# Designing a minibinder against ZraR

The target was the transcriptional regulatory protein ZraR from the Burkholderia cepacia complex, or one domain of it. Its site comprised β-strands and neighbouring loops and helices, which a 64-residue binder engaged mainly through a strand and two helices.

Target sequence: MRSLGGEAREFASGPAFLASDVVSRTGCLICDLQMPEMDGLEVLAEMEARSLHIPTLLVTAFVSARASERVRASTALCLLEKPIDAQELEGWLARALGYG

Starting binder: MKKKSKKDKNIPGPYPTFEEYKKTVKKVEEIKGPLTKKQEKEVRKAYEEDGFGYKLIAVDIENN

This is the structural model for those sequences.
Amino acid sequence: MRSLGGEAREFASGPAFLASDVVSRTGCLICDLQMPEMDGLEVLAEMEARSLHIPTLLVTAFVSARASERVRASTALCLLEKPIDAQELEGWLARALGYG
Amino acid sequence: MKKKSKKDKNIPGPYPTFEEYKKTVKKVEEIKGPLTKKQEKEVRKAYEEDGFGYKLIAVDIENN
């Protein structure tokens, strides 16, 4: 995390992140898709509604054609299947942050 | 005040019951009807492993 040039913070819910003091200065969001209070697609929709344009990597327990289609229609950069491969994650973070 | 099964680690915040997690998976995946046996096993495995849990990680936070 620190190798990405900035601070990292974890949040237990979409609303906690969206209400935080870091939402307007976050370079990339890694967001679980299956969250019961506000799922990952709902977080993306809320960010769009607030004109927040944060590059976002969604993660999921399993990938299906339907989930992949919905993610492609969203503002998310990708949908990654858990467990997340560290090299793959680093590659997507570099792209999200404009390193490549 | 609702108590969840102790098996679900009834922790305030990020950890739902398996049924709540499954419900969210079905909503997000737009899965109609019950999950298949394969899907349910995959969802349960992910729920139990909690490597990323359900959480958000904000990275590259800049400008204090």

All structures and binding outcomes were computed rather than measured. Below, residues belong to the binder unless assigned to the target.

## Trial 1

Y21→V, E30→P and N63→H were combined. Y21 had packed against target Q34, E30 had formed salt bridges with target R66 and R70, and N63 had grazed target R25. Engineered into the starting design, they loosened predicted binding. The variant could not be placed reliably, but losing E30's charge plausibly contributed.

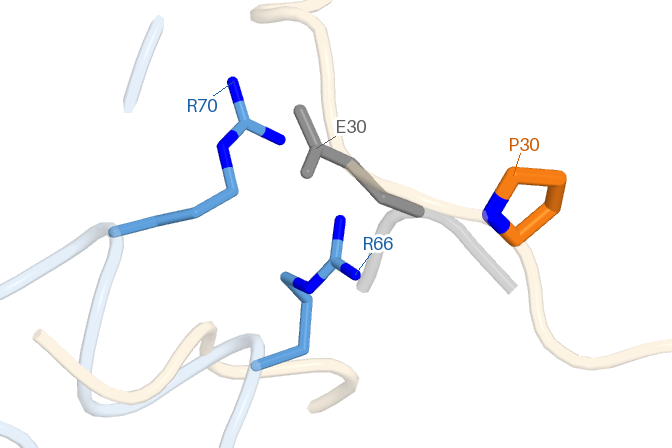
E30→P overlaid on the earlier pose, with the old side chain gray, the new orange, and target R66 and R70 blue. Here and below, any dashes link polar atoms that lie close in one sampled model; the text counts only contacts that most of the models share.

## Trial 2

E42→A, V59→L and E62→Q replaced residues touching target F62, C28 and R25, respectively. Together they disfavored predicted binding. No dependable pose emerged, leaving the cause unresolved.

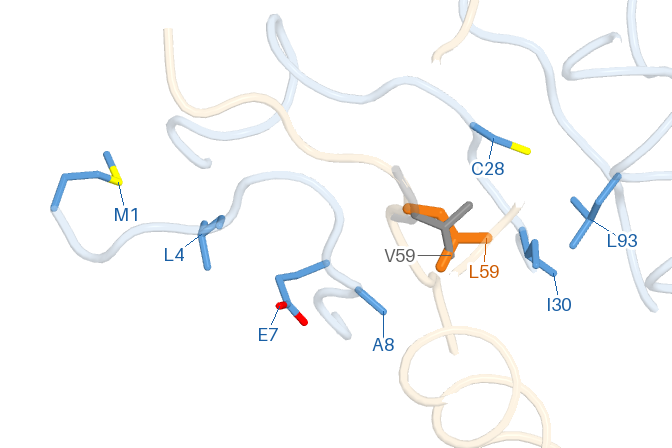
V59→L near target C28, I30 and L93.

## Trial 3

Y54→K, L56→N and I61→L spanned the binder's strand. Y54 had touched target M35 and P36; L56 had nestled among target F11, F17, L29 and M35; I61 had reached target V22 and R25. Predicted binding was sharply down. The pose was uncertain, but polar asparagine probably suited L56's hydrophobic pocket poorly.

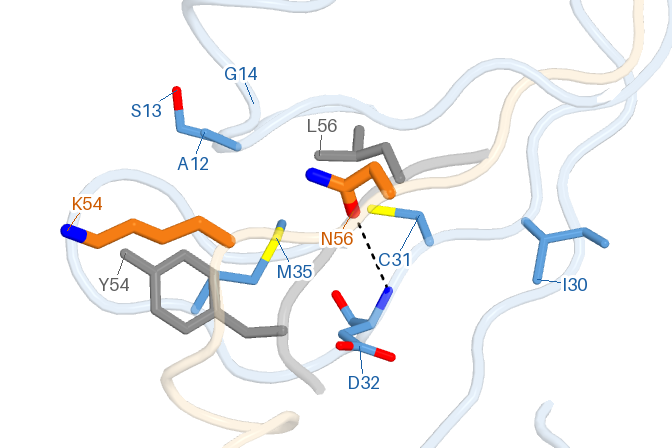
L56→N and Y54→K near target C31, D32 and M35.

## Trial 4

P14→G, E29→Y and V59→R came next. P14 had lacked steady contacts, E29 had hydrogen-bonded to target Q34 and S64, and V59 had rested against target C28. With these substitutions, the modelled hold loosened. No reliable pose resulted; burying a charge at position 59 was one possible cost.

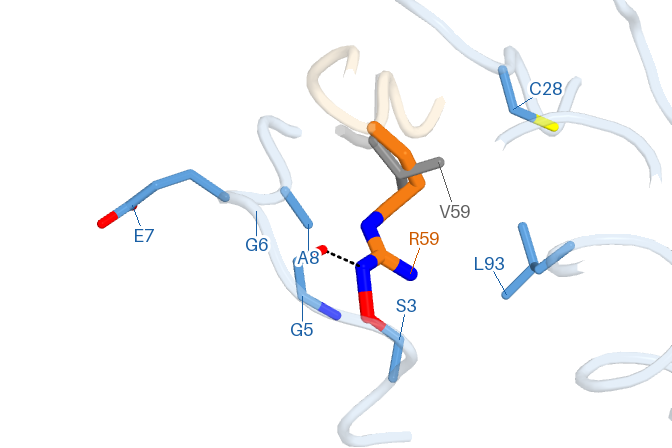
V59→R near target A8, C28 and L93.

## Trial 5

V28→A, E30→V and A46→V altered the helical region. V28 had touched target L33 and D39, E30 target R66 and R70, and A46 target A61. Computed affinity fell. The geometry was unresolved, though reduced packing and lost salt bridges were plausible causes.

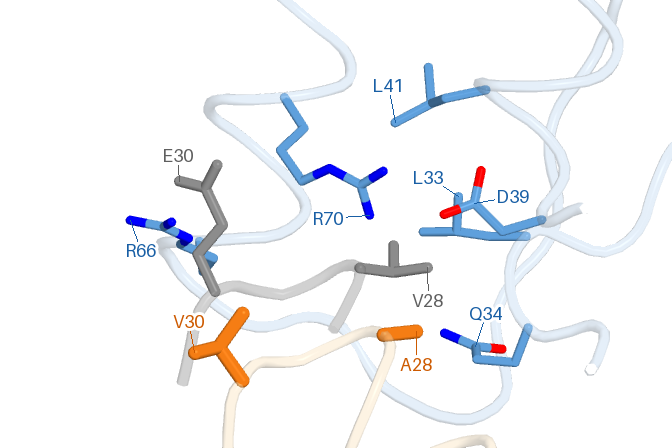
V28→A and E30→V near target L33, D39, R66 and R70.

## Trial 6

I61→V shortened a side chain that had contacted target E7, A8, R9, V22 and R25. It roughly preserved predicted binding and was not retained. Valine lay against target R25 and G27 while neighbouring contacts rearranged, suggesting an adaptable binder tail.

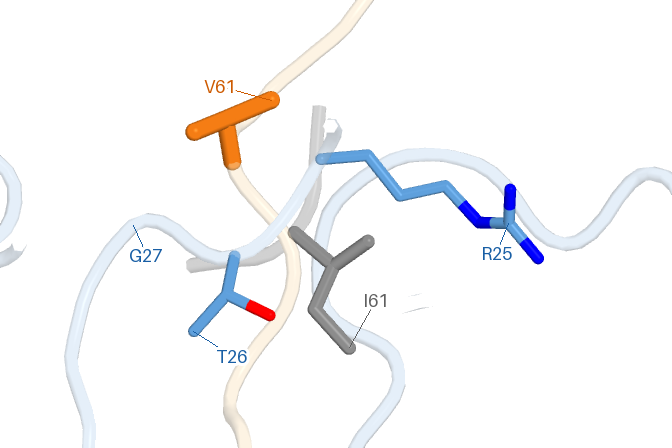
I61→V near target R25, T26 and G27, with the old binder overlaid on the new pose.

## Trial 7

E30→G, L56→D and V59→R replaced the partner of target R66 and R70, the hydrophobic pocket's occupant, and the valine against target C28. They strongly disfavored predicted binding. No trustworthy pose emerged, but placing charges in nonpolar surroundings was probably expensive.

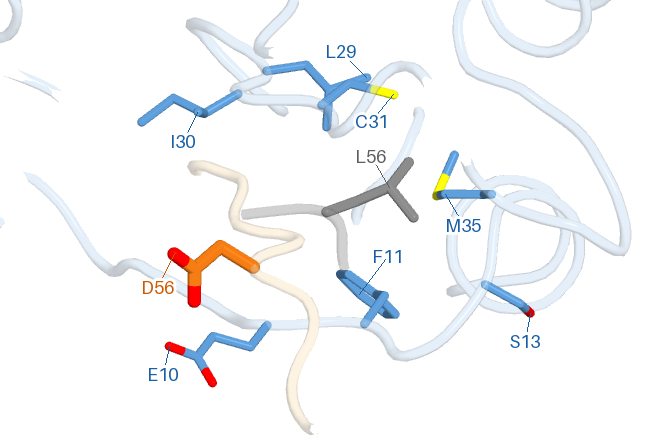
L56→D overlaid on the earlier pose, near target F11, L29 and M35.

## Trial 8

P16→M, D50→E and K55→R were combined. P16 had touched target P36, D50 had lacked a steady partner, and K55 had formed a salt bridge with target E10. Predicted binding was up, making this the best design so far.

M16 still touched target P36. E50 reached target A61 and paired with target K82, while R55 paired with target D32 and packed against target A12 and M35. Longer reach may have helped, although both charged residues also approached like charges, and no substitution was isolated.

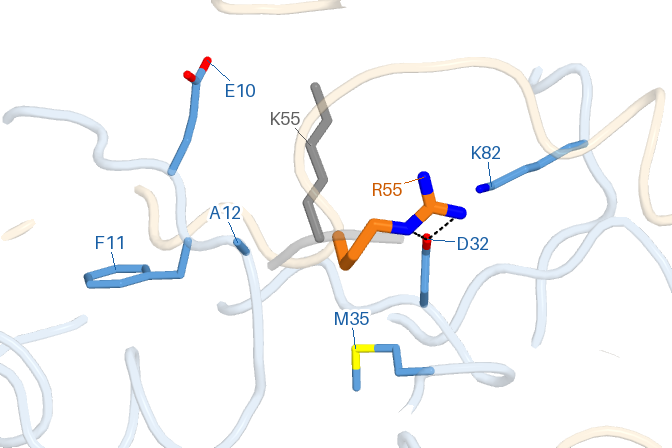
K55→R near target E10, D32 and K82.

## Trial 9

V25→L, E30→N and D60→N followed. V25 had touched target Q34 and F62, E30 target R66 and R70, and D60 target E7, G27 and L97. With all three present, the modelled hold loosened greatly. N60 kept its contacts, L25 lost target Q34, and N30 merely brushed target R66. The missing salt bridges were a likely cause, alongside reduced packing around target Q34.

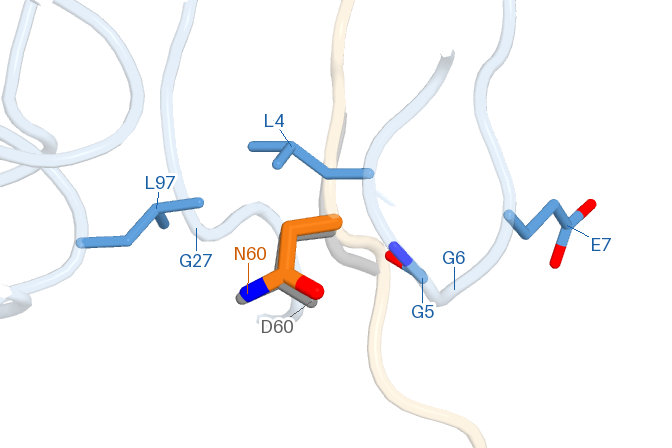
D60→N near target E7, G27 and L97.

## Trial 10

L56→Y, I57→W and V59→Y put aromatic rings along the strand. L56 had occupied the pocket, I57 had contacted target E10 and I30, and V59 target G27 and C28. Computed affinity fell. Y56 hydrogen-bonded to the target backbone but lost target F17 and L29; W57 added packing against target I30, and Y59 reached target M1 and L4. Broader contact perhaps could not offset a poorer pocket fit.

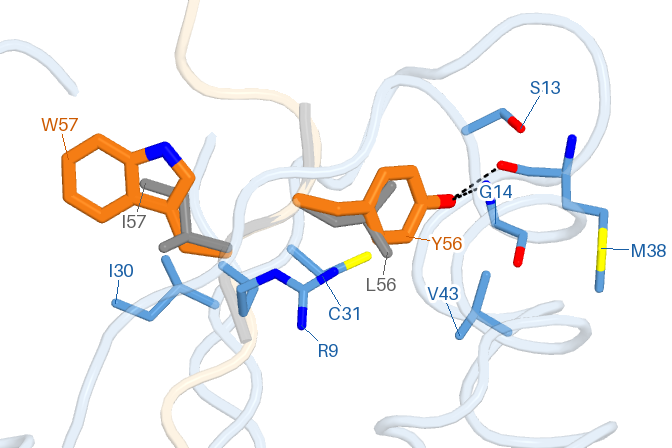
L56→Y and I57→W near target G14, I30 and M38.

## Trial 11

V25→L, R55→Q and I61→Y changed residues whose target partners included Q34, D32 and V22, respectively. They roughly preserved predicted binding and were not retained. L25 kept target F62, Q55 lost its salt bridge but kept backbone bonding to target D32, and Y61 lay against target R25 through G27. Barring compensation, this made L25 a less likely culprit in trial 9.

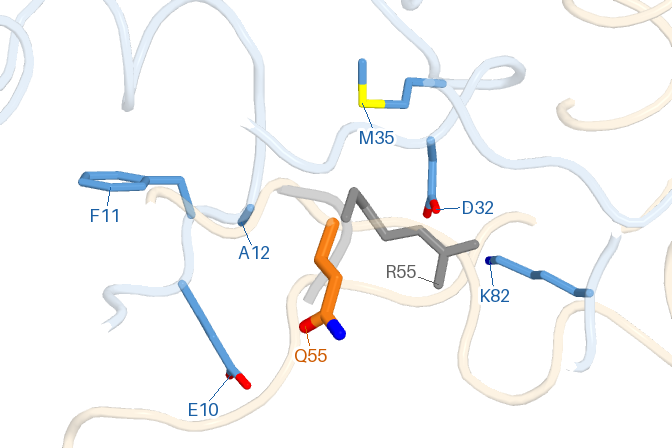
R55→Q near target D32, M35 and K82.

## Trial 12

E29→D, V59→L and E62→A were combined. E29 had contacted target F62 and S64, V59 target G27 and C28, and E62 target R25. The combination favored predicted binding and was carried forward.

D29 kept its hydrogen bond to target S64, A62 only grazed target R25, and L59 additionally reached target I30 and L93. That nonpolar packing may have helped, but L59 had also appeared in trial 2, so the accompanying substitutions apparently mattered.

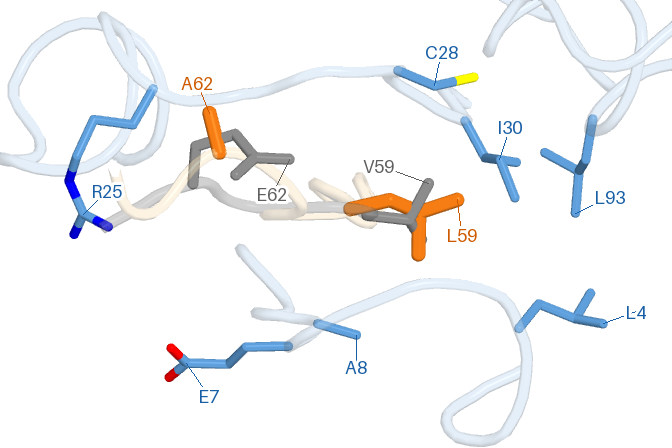
V59→L and E62→A near target R25, I30 and L93.

## Trial 13

Y21→F, E49→P and R55→P came next. Y21 had touched target Q34, E49 had skimmed target A61, K82 and P83, and R55 had shared a backbone hydrogen bond with target D32. Predicted binding was sharply down. F21 and P55 kept those contacts, while P49 had no steady partner. The contacts explained little; proline, lacking a backbone NH, may have destabilized the helix or strand.

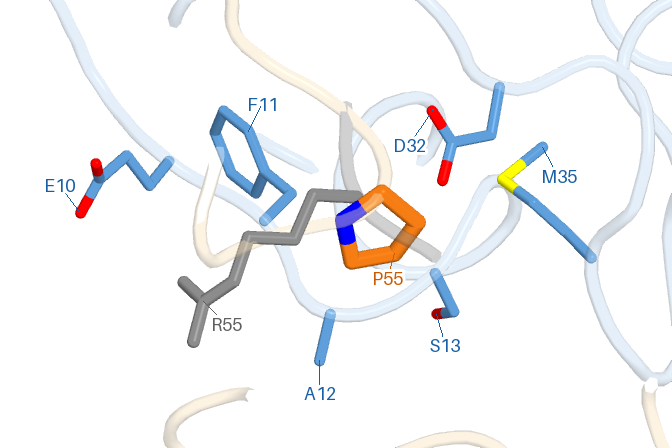
R55→P near target A12, D32 and M35.

## Trial 14

E50→V, G53→D and A62→E altered loops. E50 had paired with target K82, G53 had lacked steady contacts, and A62 had grazed target R25. The modelled hold stayed about the same, and none was retained. V50 packed against target A61 and K82, and E62 brushed target G5 and G6. D53 took over the salt bridge, possibly compensating for the charge lost at position 50.

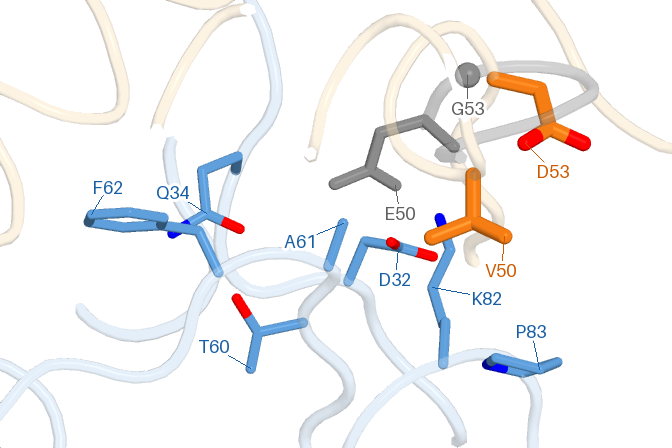
E50→V and G53→D near target A61 and K82.

## Trial 15

L56→Y, I57→A and D60→E replaced the pocket leucine and residues bonded to the backbone of target I30 and E7. Computed affinity fell. A57 kept its backbone bond, and E60 gained salt bridges with target R9 and R25. Y56 again lost target F17 and L29, suggesting that leucine fitted better.

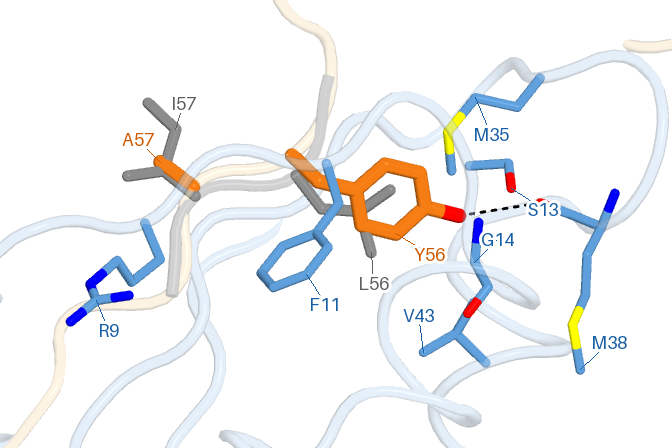
L56→Y and I57→A near target F11, G14 and M38.

## Trial 16

Y21→F alone removed the hydroxyl from a ring resting against target Q34. Engineered into the best design so far, it tightened predicted binding and was kept. F21 retained target Q34 and gained target A61, whose methyl group may suit a less polar ring. This pointed to one or both prolines as the liability in trial 13.

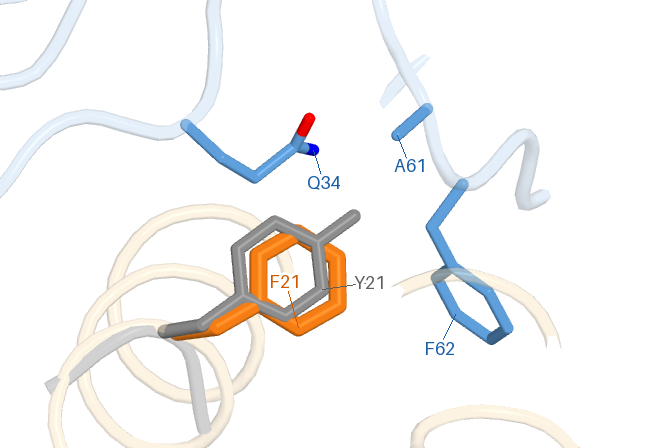
Y21→F near target Q34, A61 and F62.

## What the predictions favor

The best design overall carried P16→M, Y21→F, E29→D, D50→E, K55→R, V59→L and E62→A. Its predicted binding was far better than the starting design's, and its interface was modelled confidently.

Final binder: MKKKSKKDKNIPGPYMTFEEFKKTVKKVDEIKGPLTKKQEKEVRKAYEEEGFGYRLIALDIANN

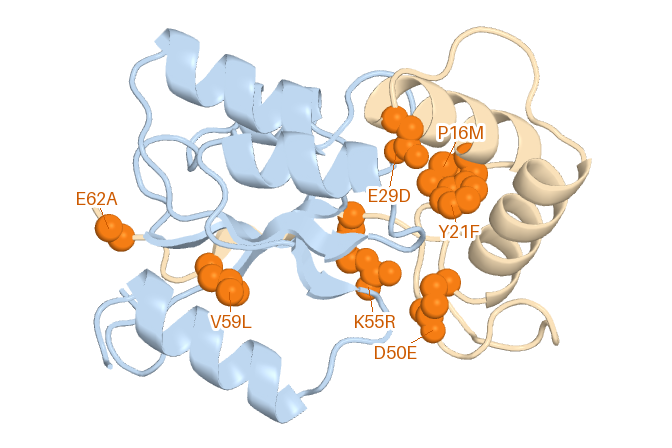
The final complex, with the target pale blue, the binder pale orange and substituted side chains as orange spheres.

The predictions favor a binder strand, positions 55 to 59, that pairs with the target's backbone and places L56 among target F11, F17 and L29. Leucine also suits position 59, beside target I30 and L93. Around the first helix, they favor phenylalanine at 21 and an acidic residue at 30, facing target R66 and R70. An acidic loop residue near target K82 appears useful, while position 61 accepts hydrophobic side chains of different sizes.

They argue against polar, charged or tyrosine replacements for L56, arginine at 59, neutralizing E30, and proline at 49 or 55. These cautions remain inferences, because each came from combined substitutions.